# Substitutions in a minibinder against an ATP-grasp protein

The target is an ATP-grasp domain-containing protein from Actinomycetota. Its site comprises two stretches of helix and adjoining loop, where acidic side chains border a nonpolar patch.

Target sequence: MSPTAILVGCAELPSGDGDDDAVVPALSSLGFAVSWAPWDAPADFSSADAVILRATWDYAARRAEFLAWCESVPSLFNSAAVVRWNTDKSYLVELLDAGVPVVPTSLVSPGSPASFPSSDFVVKPAVGAGSRGAARFAGGADASAHVAALHAEGHPALIQPYQSSVDTSGELALVYLGGVYSHAFTKGAMLGSTMDDSGLYLSEKLAPASPPADAVAVAEDVLDAASALLGILRAELLYARVDLVRGADGKPLLLELELTEPSLGFRQADPAAATRFASAVRQQLA

The binder has 65 residues and two helices.

Starting sequence: MKKEYTEADLEELDARKRDYWKRMAKLGRQIESADSPEERKRLRKEFKELVEEFKAVHELRKENK

Computed backbone of the complex, before any changes:
Amino acid sequence: MSPTAILVGCAELPSGDGDDDAVVPALSSLGFAVSWAPWDAPADFSSADAVILRATWDYAARRAEFLAWCESVPSLFNSAAVVRWNTDKSYLVELLDAGVPVVPTSLVSPGSPASFPSSDFVVKPAVGAGSRGAARFAGGADASAHVAALHAEGHPALIQPYQSSVDTSGELALVYLGGVYSHAFTKGAMLGSTMDDSGLYLSEKLAPASPPADAVAVAEDVLDAASALLGILRAELLYARVDLVRGADGKPLLLELELTEPSLGFRQADPAAATRFASAVRQQLA
Amino acid sequence: MKKEYTEADLEELDARKRDYWKRMAKLGRQIESADSPEERKRLRKEFKELVEEFKAVHELRKENK
Repeated sequence: MSPTAILVGCAELPSGDGDDDAVVPALSSLGFAVSWAPWDAPADFSSADAVILRATWDYAARRAEFLAWCESVPSLFNSAAVVRWNTDKSYLVELLDAGVPVVPTSLVSPGSPASFPSSDFVVKPAVGAGSRGAARFAGGADASAHVAALHAEGHPALIQPYQSSVDTSGELALVYLGGVYSHAFTKGAMLGSTMDDSGLYLSEKLAPASPPADAVAVAEDVLDAASALLGILRAELLYARVDLVRGADGKPLLLELELTEPSLGFRQADPAAATRFASAVRQQLA
Repeated sequence: MKKEYTEADLEELDARKRDYWKRMAKLGRQIESADSPEERKRLRKEFKELVEEFKAVHELRKENK
């Protein structure tokens, strides 16, 4: 009997965004019957051997509904508990408190006063996909109106000093599959672009990368601490994307840990990366 | 009676948290390479115990933030 895998998208991206195209034949070559379905479509998620979150871009606006759906799916990857933890960016504060090198991050809940850095900074919602709701501010600026707008939408705000290295080096994304390093790529600075009505920075500039040893060491610590906070083995994370930037002292800092439905950069990876993903899926089911 | 935590006490809690999650990571690798089902079961029990200890230290540190 062939194992079944459902790759999960959303109504706008019912078959993903194209980055996962190589994953389908890789899973098929290991004997999986593979299909795509939007998470909110009438599909039989309960009978699938693996239900894998790949392009659920609308979840931020529908988080409570999305989490309830995740909890209803028996064989979800990553698990509903991981999704609940990861879809609230307050996880960055938990990692910082655990001693992981994280971009300094302040959480401002509705009703709490905000203070803003004297250097350039970013304000972003605690719940969000991509750069939605994020904005960069000059040092000393009063971002209270932006914070208030995020609070009005029901989101706590995160305030982070801007990492100027992003303008020159971008972000470094390290991809782990089943807890094992797979490949890396760089992402261009979306927040440094002037936004106009054309949506000039809707797409990220991506390129393959070979991560330096210090970045790999930080990414390892990030995954070890995150799995400890979640109370699971690191290998239970089917996929993880660790997004790093360089701080002012040149050391790597965690900007984001993506465990929910990240783009995994298969287009930037070596041809074996999709096979590594498929093998990791099979390993989760063994 | 609430314990008053000094700056040095908080640094010690932070060091204990790092020690715990590093030990959990090492144990996870040992579970993955375990030679027998019996050894894997023993190691998983040890892992669950470390999870509870880590959570306790993590909560204590959060209360004194």

All structures and outcomes here come from computation, not experiment. Each mutant is compared with the parent, the best design so far, which changes only where noted.

## F47->T

Binder F47, on helix 2, rests against the target's I232 and L233. The predicted effect of F47->T is highly unfavorable for binding. The mutant cannot be reliably placed on the target, probably because threonine is too small and polar to cover these hydrophobic loop residues.

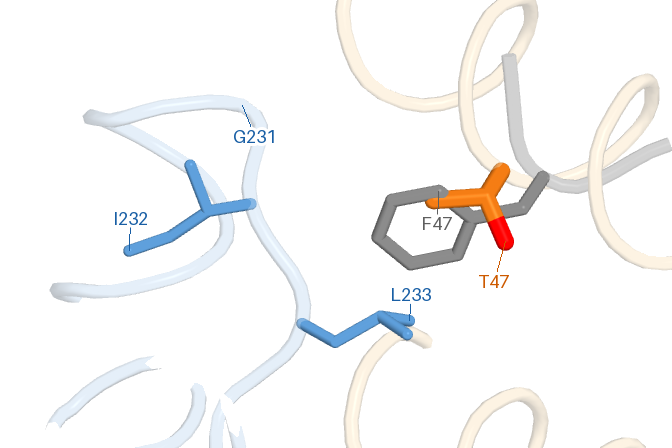
F47->T overlaid on the parent's pose, with the old side chain gray, the new one orange, and target G231, I232 and L233 blue. These views use one predicted model apiece and draw its polar contacts as dashes; a bond that most other predictions lack is treated as absent in the text.

## K62->S

Binder K62, late in helix 2, makes no consistent target contact. K62->S seems binding-neutral in the model. Serine makes none either, so there is apparently little to lose.

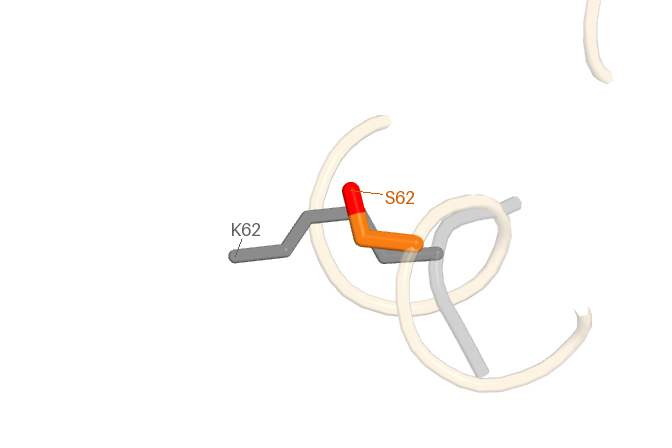
K62->S, with no target residue near enough to show.

## D14->L

Binder D14, on helix 1, grazes target D97. D14->L is predicted to favor complex formation, and this mutant becomes the parent.

Leucine settles against target G99. Elsewhere, binder R18 gains a hydrogen bond to the G99 backbone, and binder H58 gains contact with target D97 and A98. Removing a negative charge near D97 may let this end of the binder sit closer.

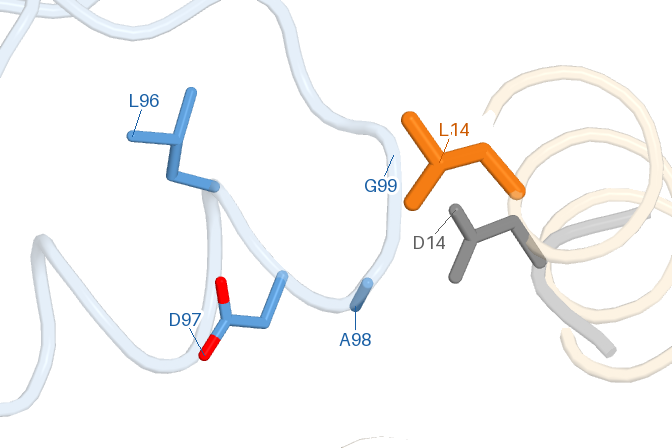
D14->L beside target D97, A98 and G99.

## R61->Y

Binder R61, on helix 2, forms a salt bridge with target D97. Relative to the parent, R61->Y makes the modelled interaction stronger, and it is carried forward.

Tyrosine lies against D97, while binder L14 loses its contact with target G99. A broad, rigid ring may suit this spot better than flexible arginine, since exposed salt bridges often contribute little.

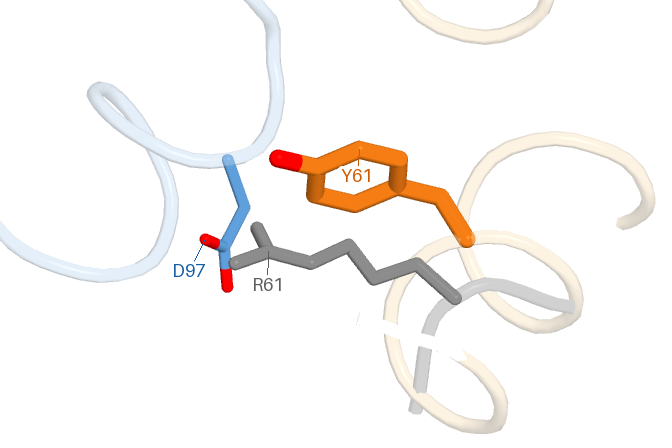
R61->Y beside target D97.

## Y61->D

The binder's new Y61, resting on target D97, next becomes aspartate. Here Y61->D lowers predicted binding.

Aspartate finds no lasting contact. Binder L14 regains target G99, but binder H58 and K65 lose their packing against target A98 and D97, respectively. Losing the ring and placing like charges close together are both plausible causes.

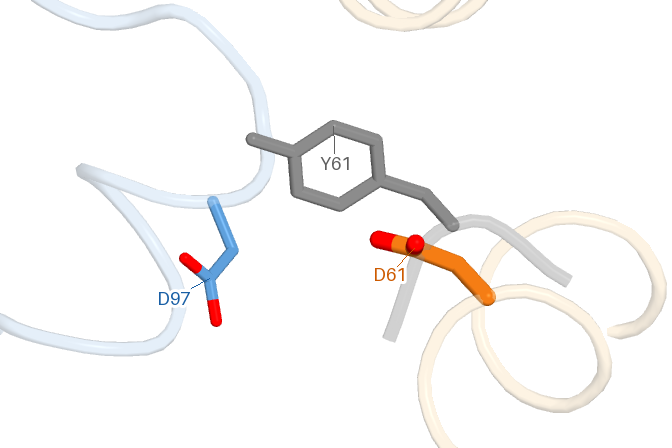
Y61->D beside target D97.

## F54->W

Binder F54, on helix 2, covers target A228 and L229. The computed effect of F54->W is strongly unfavorable for binding.

Tryptophan keeps both contacts and reaches target A98, and binder R44 gains a salt bridge with target E236. However, binder W21 loses its hydrogen bond to the A98 backbone, and binder R18 and A25 no longer pack against target G99 and D224. The larger ring may be displacing helix 1.

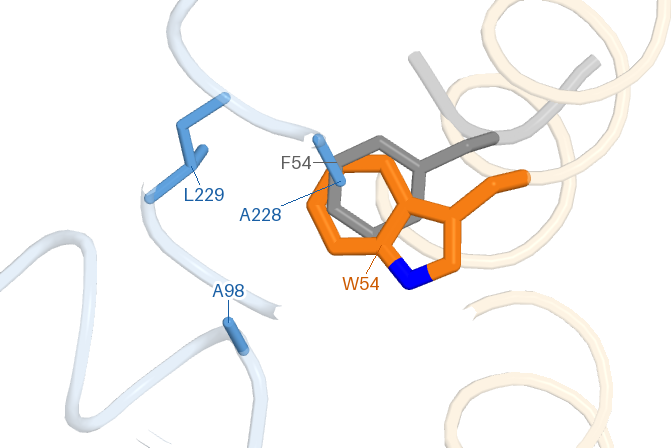
F54->W among target A98, A228 and L229.

## I31->M

Binder I31, on helix 1, touches target L233. I31->M seems to make little difference to predicted binding. Methionine still meets L233, although binder E32 loses contact with target A235. Either nonpolar side chain appears adequate here.

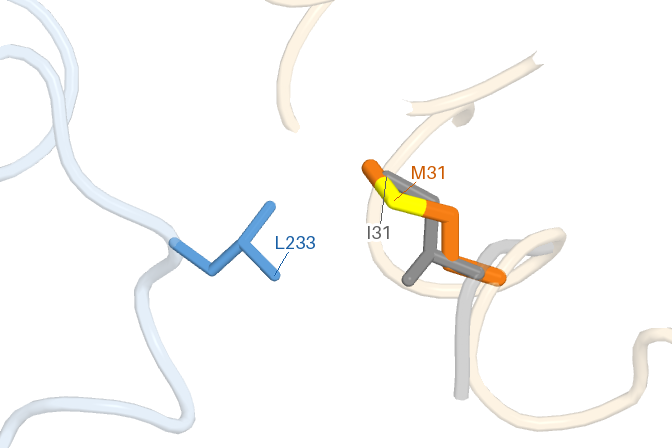
I31->M beside target L233.

## H58->I

Binder H58, on helix 2, spans both stretches of the site, touching target D97, A98 and L229. H58->I is expected to disfavor complex formation. Isoleucine only brushes L229, suggesting that its branched shape cannot bridge the gap as the flat, polar ring does.

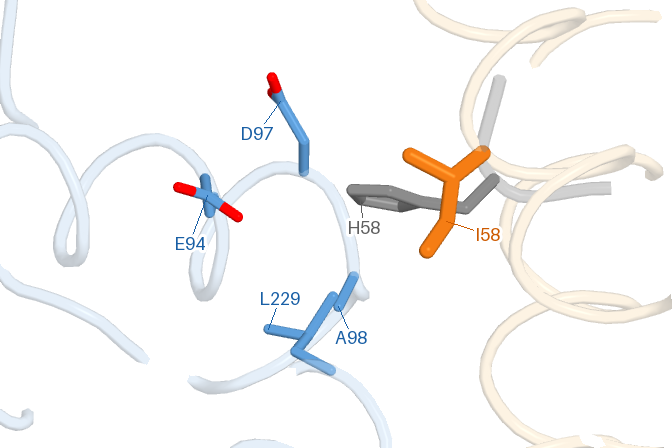
H58->I near target E94, D97, A98 and L229.

## W21->R

Binder W21, on helix 1, hydrogen-bonds to the target's A98 backbone and lies across its D221, D224 and A225. W21->R makes the computed interaction neither appreciably stronger nor weaker.

Arginine preserves the hydrogen bond and the D224 and A225 contacts, and forms a salt bridge with D221. Binder R44 also pairs with target E236, but binder R18 and A25 lose packing against target G99 and D224. The gains and losses may cancel.

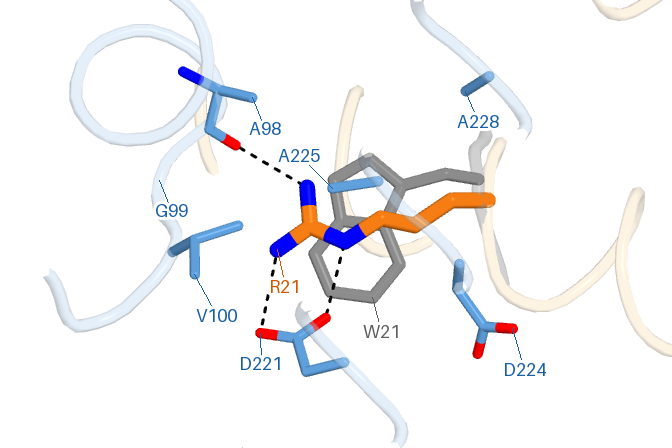
W21->R among target A98, D221, D224 and A225.

## H58->L

Binder H58, still against target D97, A98 and L229, now becomes leucine. Here H58->L sharply lowers predicted binding.

Leucine holds only L229, again suggesting that contact with both stretches matters. The contacts do not explain why it fares worse than isoleucine.

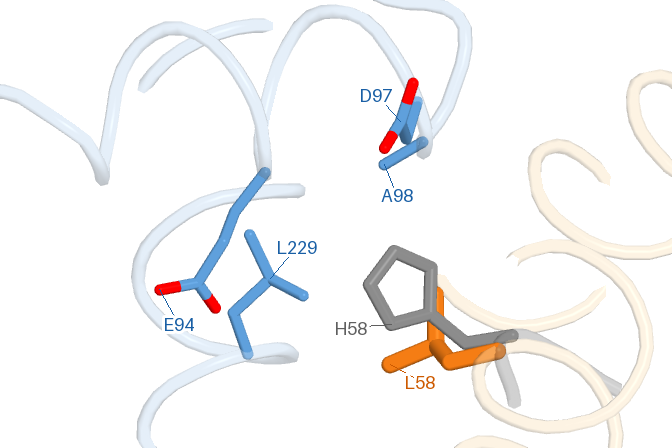
H58->L near target E94, D97, A98 and L229.

## F54->M

Binder F54 gives up its ring, which sits on target A228 and L229, for methionine. In the model, F54->M seems to hurt binding badly.

Methionine touches the same residues, and binder K22 gains a salt bridge with target D221, so the contacts alone do not account for the drop. Taken with the tryptophan mutant, this suggests a close fit to phenylalanine's size and shape.

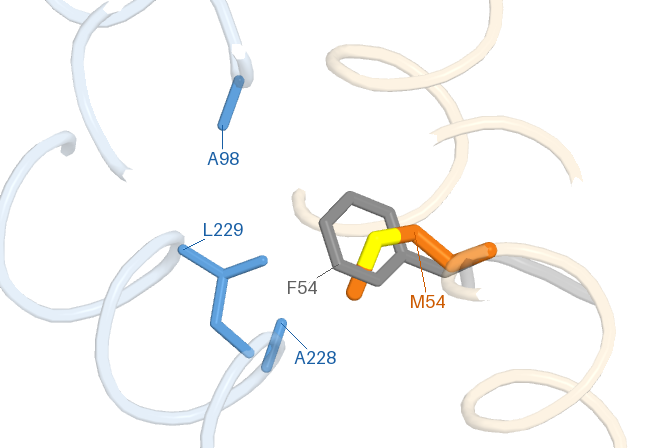
F54->M among target A98, A228 and L229.

## W21->N

Binder W21, which links the target's A98 backbone to its D221, D224 and A225, is shortened to asparagine. W21->N is predicted to disfavor complex formation.

Asparagine retains D224 and A225 but loses D221 and the hydrogen bond. Tryptophan and arginine both manage these, so reach probably matters more than aromatic character.

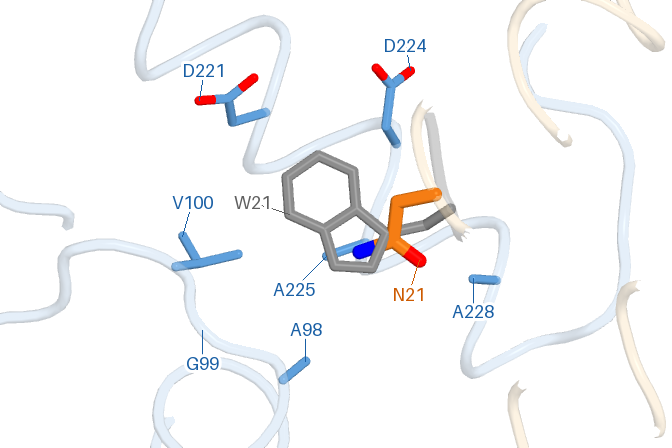
W21->N among target A98, D221, D224 and A225.

## K55->H

Binder K55, on helix 2, skims target A228 and L229. Relative to the parent, K55->H leaves the modelled interaction about as strong.

Histidine hydrogen-bonds to the backbone of both residues and leans on L229. These added contacts bring no clear benefit, perhaps because they replace hydrogen bonds to water.

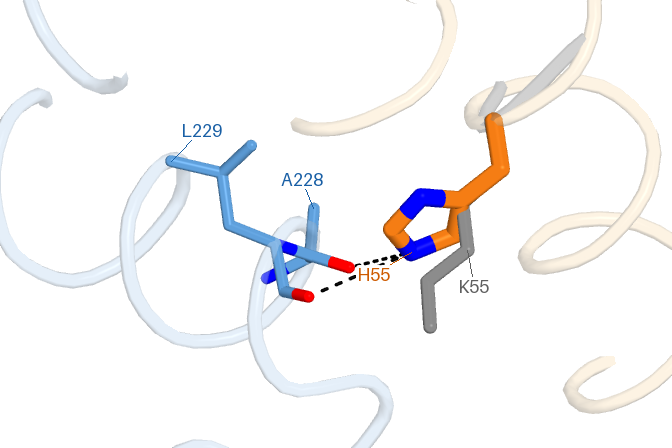
K55->H beside target A228 and L229.

## M24->N

Binder M24, on helix 1, contacts target A228. Here M24->N keeps predicted binding roughly steady.

Asparagine has no persistent contact, while binder R44 pairs with target E236 and binder F54 reaches target A98. These gains may compensate, or the methionine may simply contribute little.

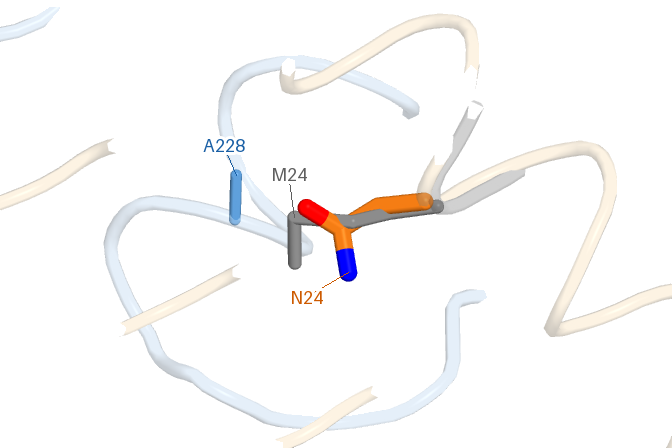
M24->N beside target A228.

## The resulting design

The best design carries D14->L/R61->Y. It is predicted to bind far better than the start, and its interface is modelled with confidence.

Final sequence: MKKEYTEADLEELLARKRDYWKRMAKLGRQIESADSPEERKRLRKEFKELVEEFKAVHELYKENK

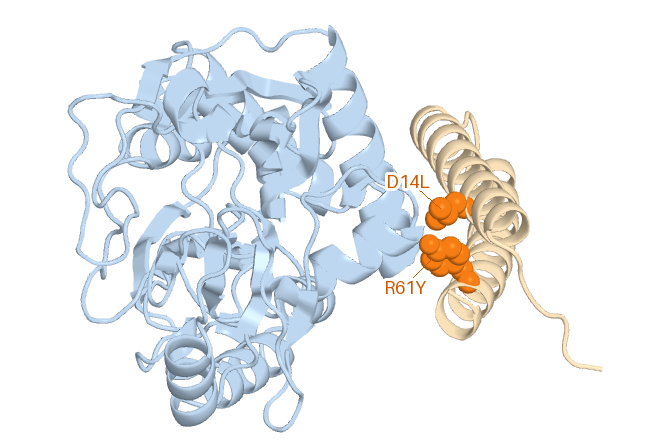
The final complex, with the target pale blue, the binder pale orange, and D14->L/R61->Y as orange spheres.

## What this target wants from a binder

The predictions favor phenylalanine at binder positions 47 and 54, covering target I232 and L233, and A228 and L229, respectively. They favor histidine at 58 to span the site, and a long hydrogen-bond donor at 21, tryptophan or arginine, to reach the target's A98 backbone. Near target D97, they prefer leucine at binder position 14 and tyrosine at 61. Binder positions 24, 31, 55 and 62 each tolerate the one alternative tried.

They argue against aspartate at binder positions 14 and 61, short polar side chains at 21 and 47, branched aliphatic ones at 58, and either a bulkier ring or a flexible chain at 54.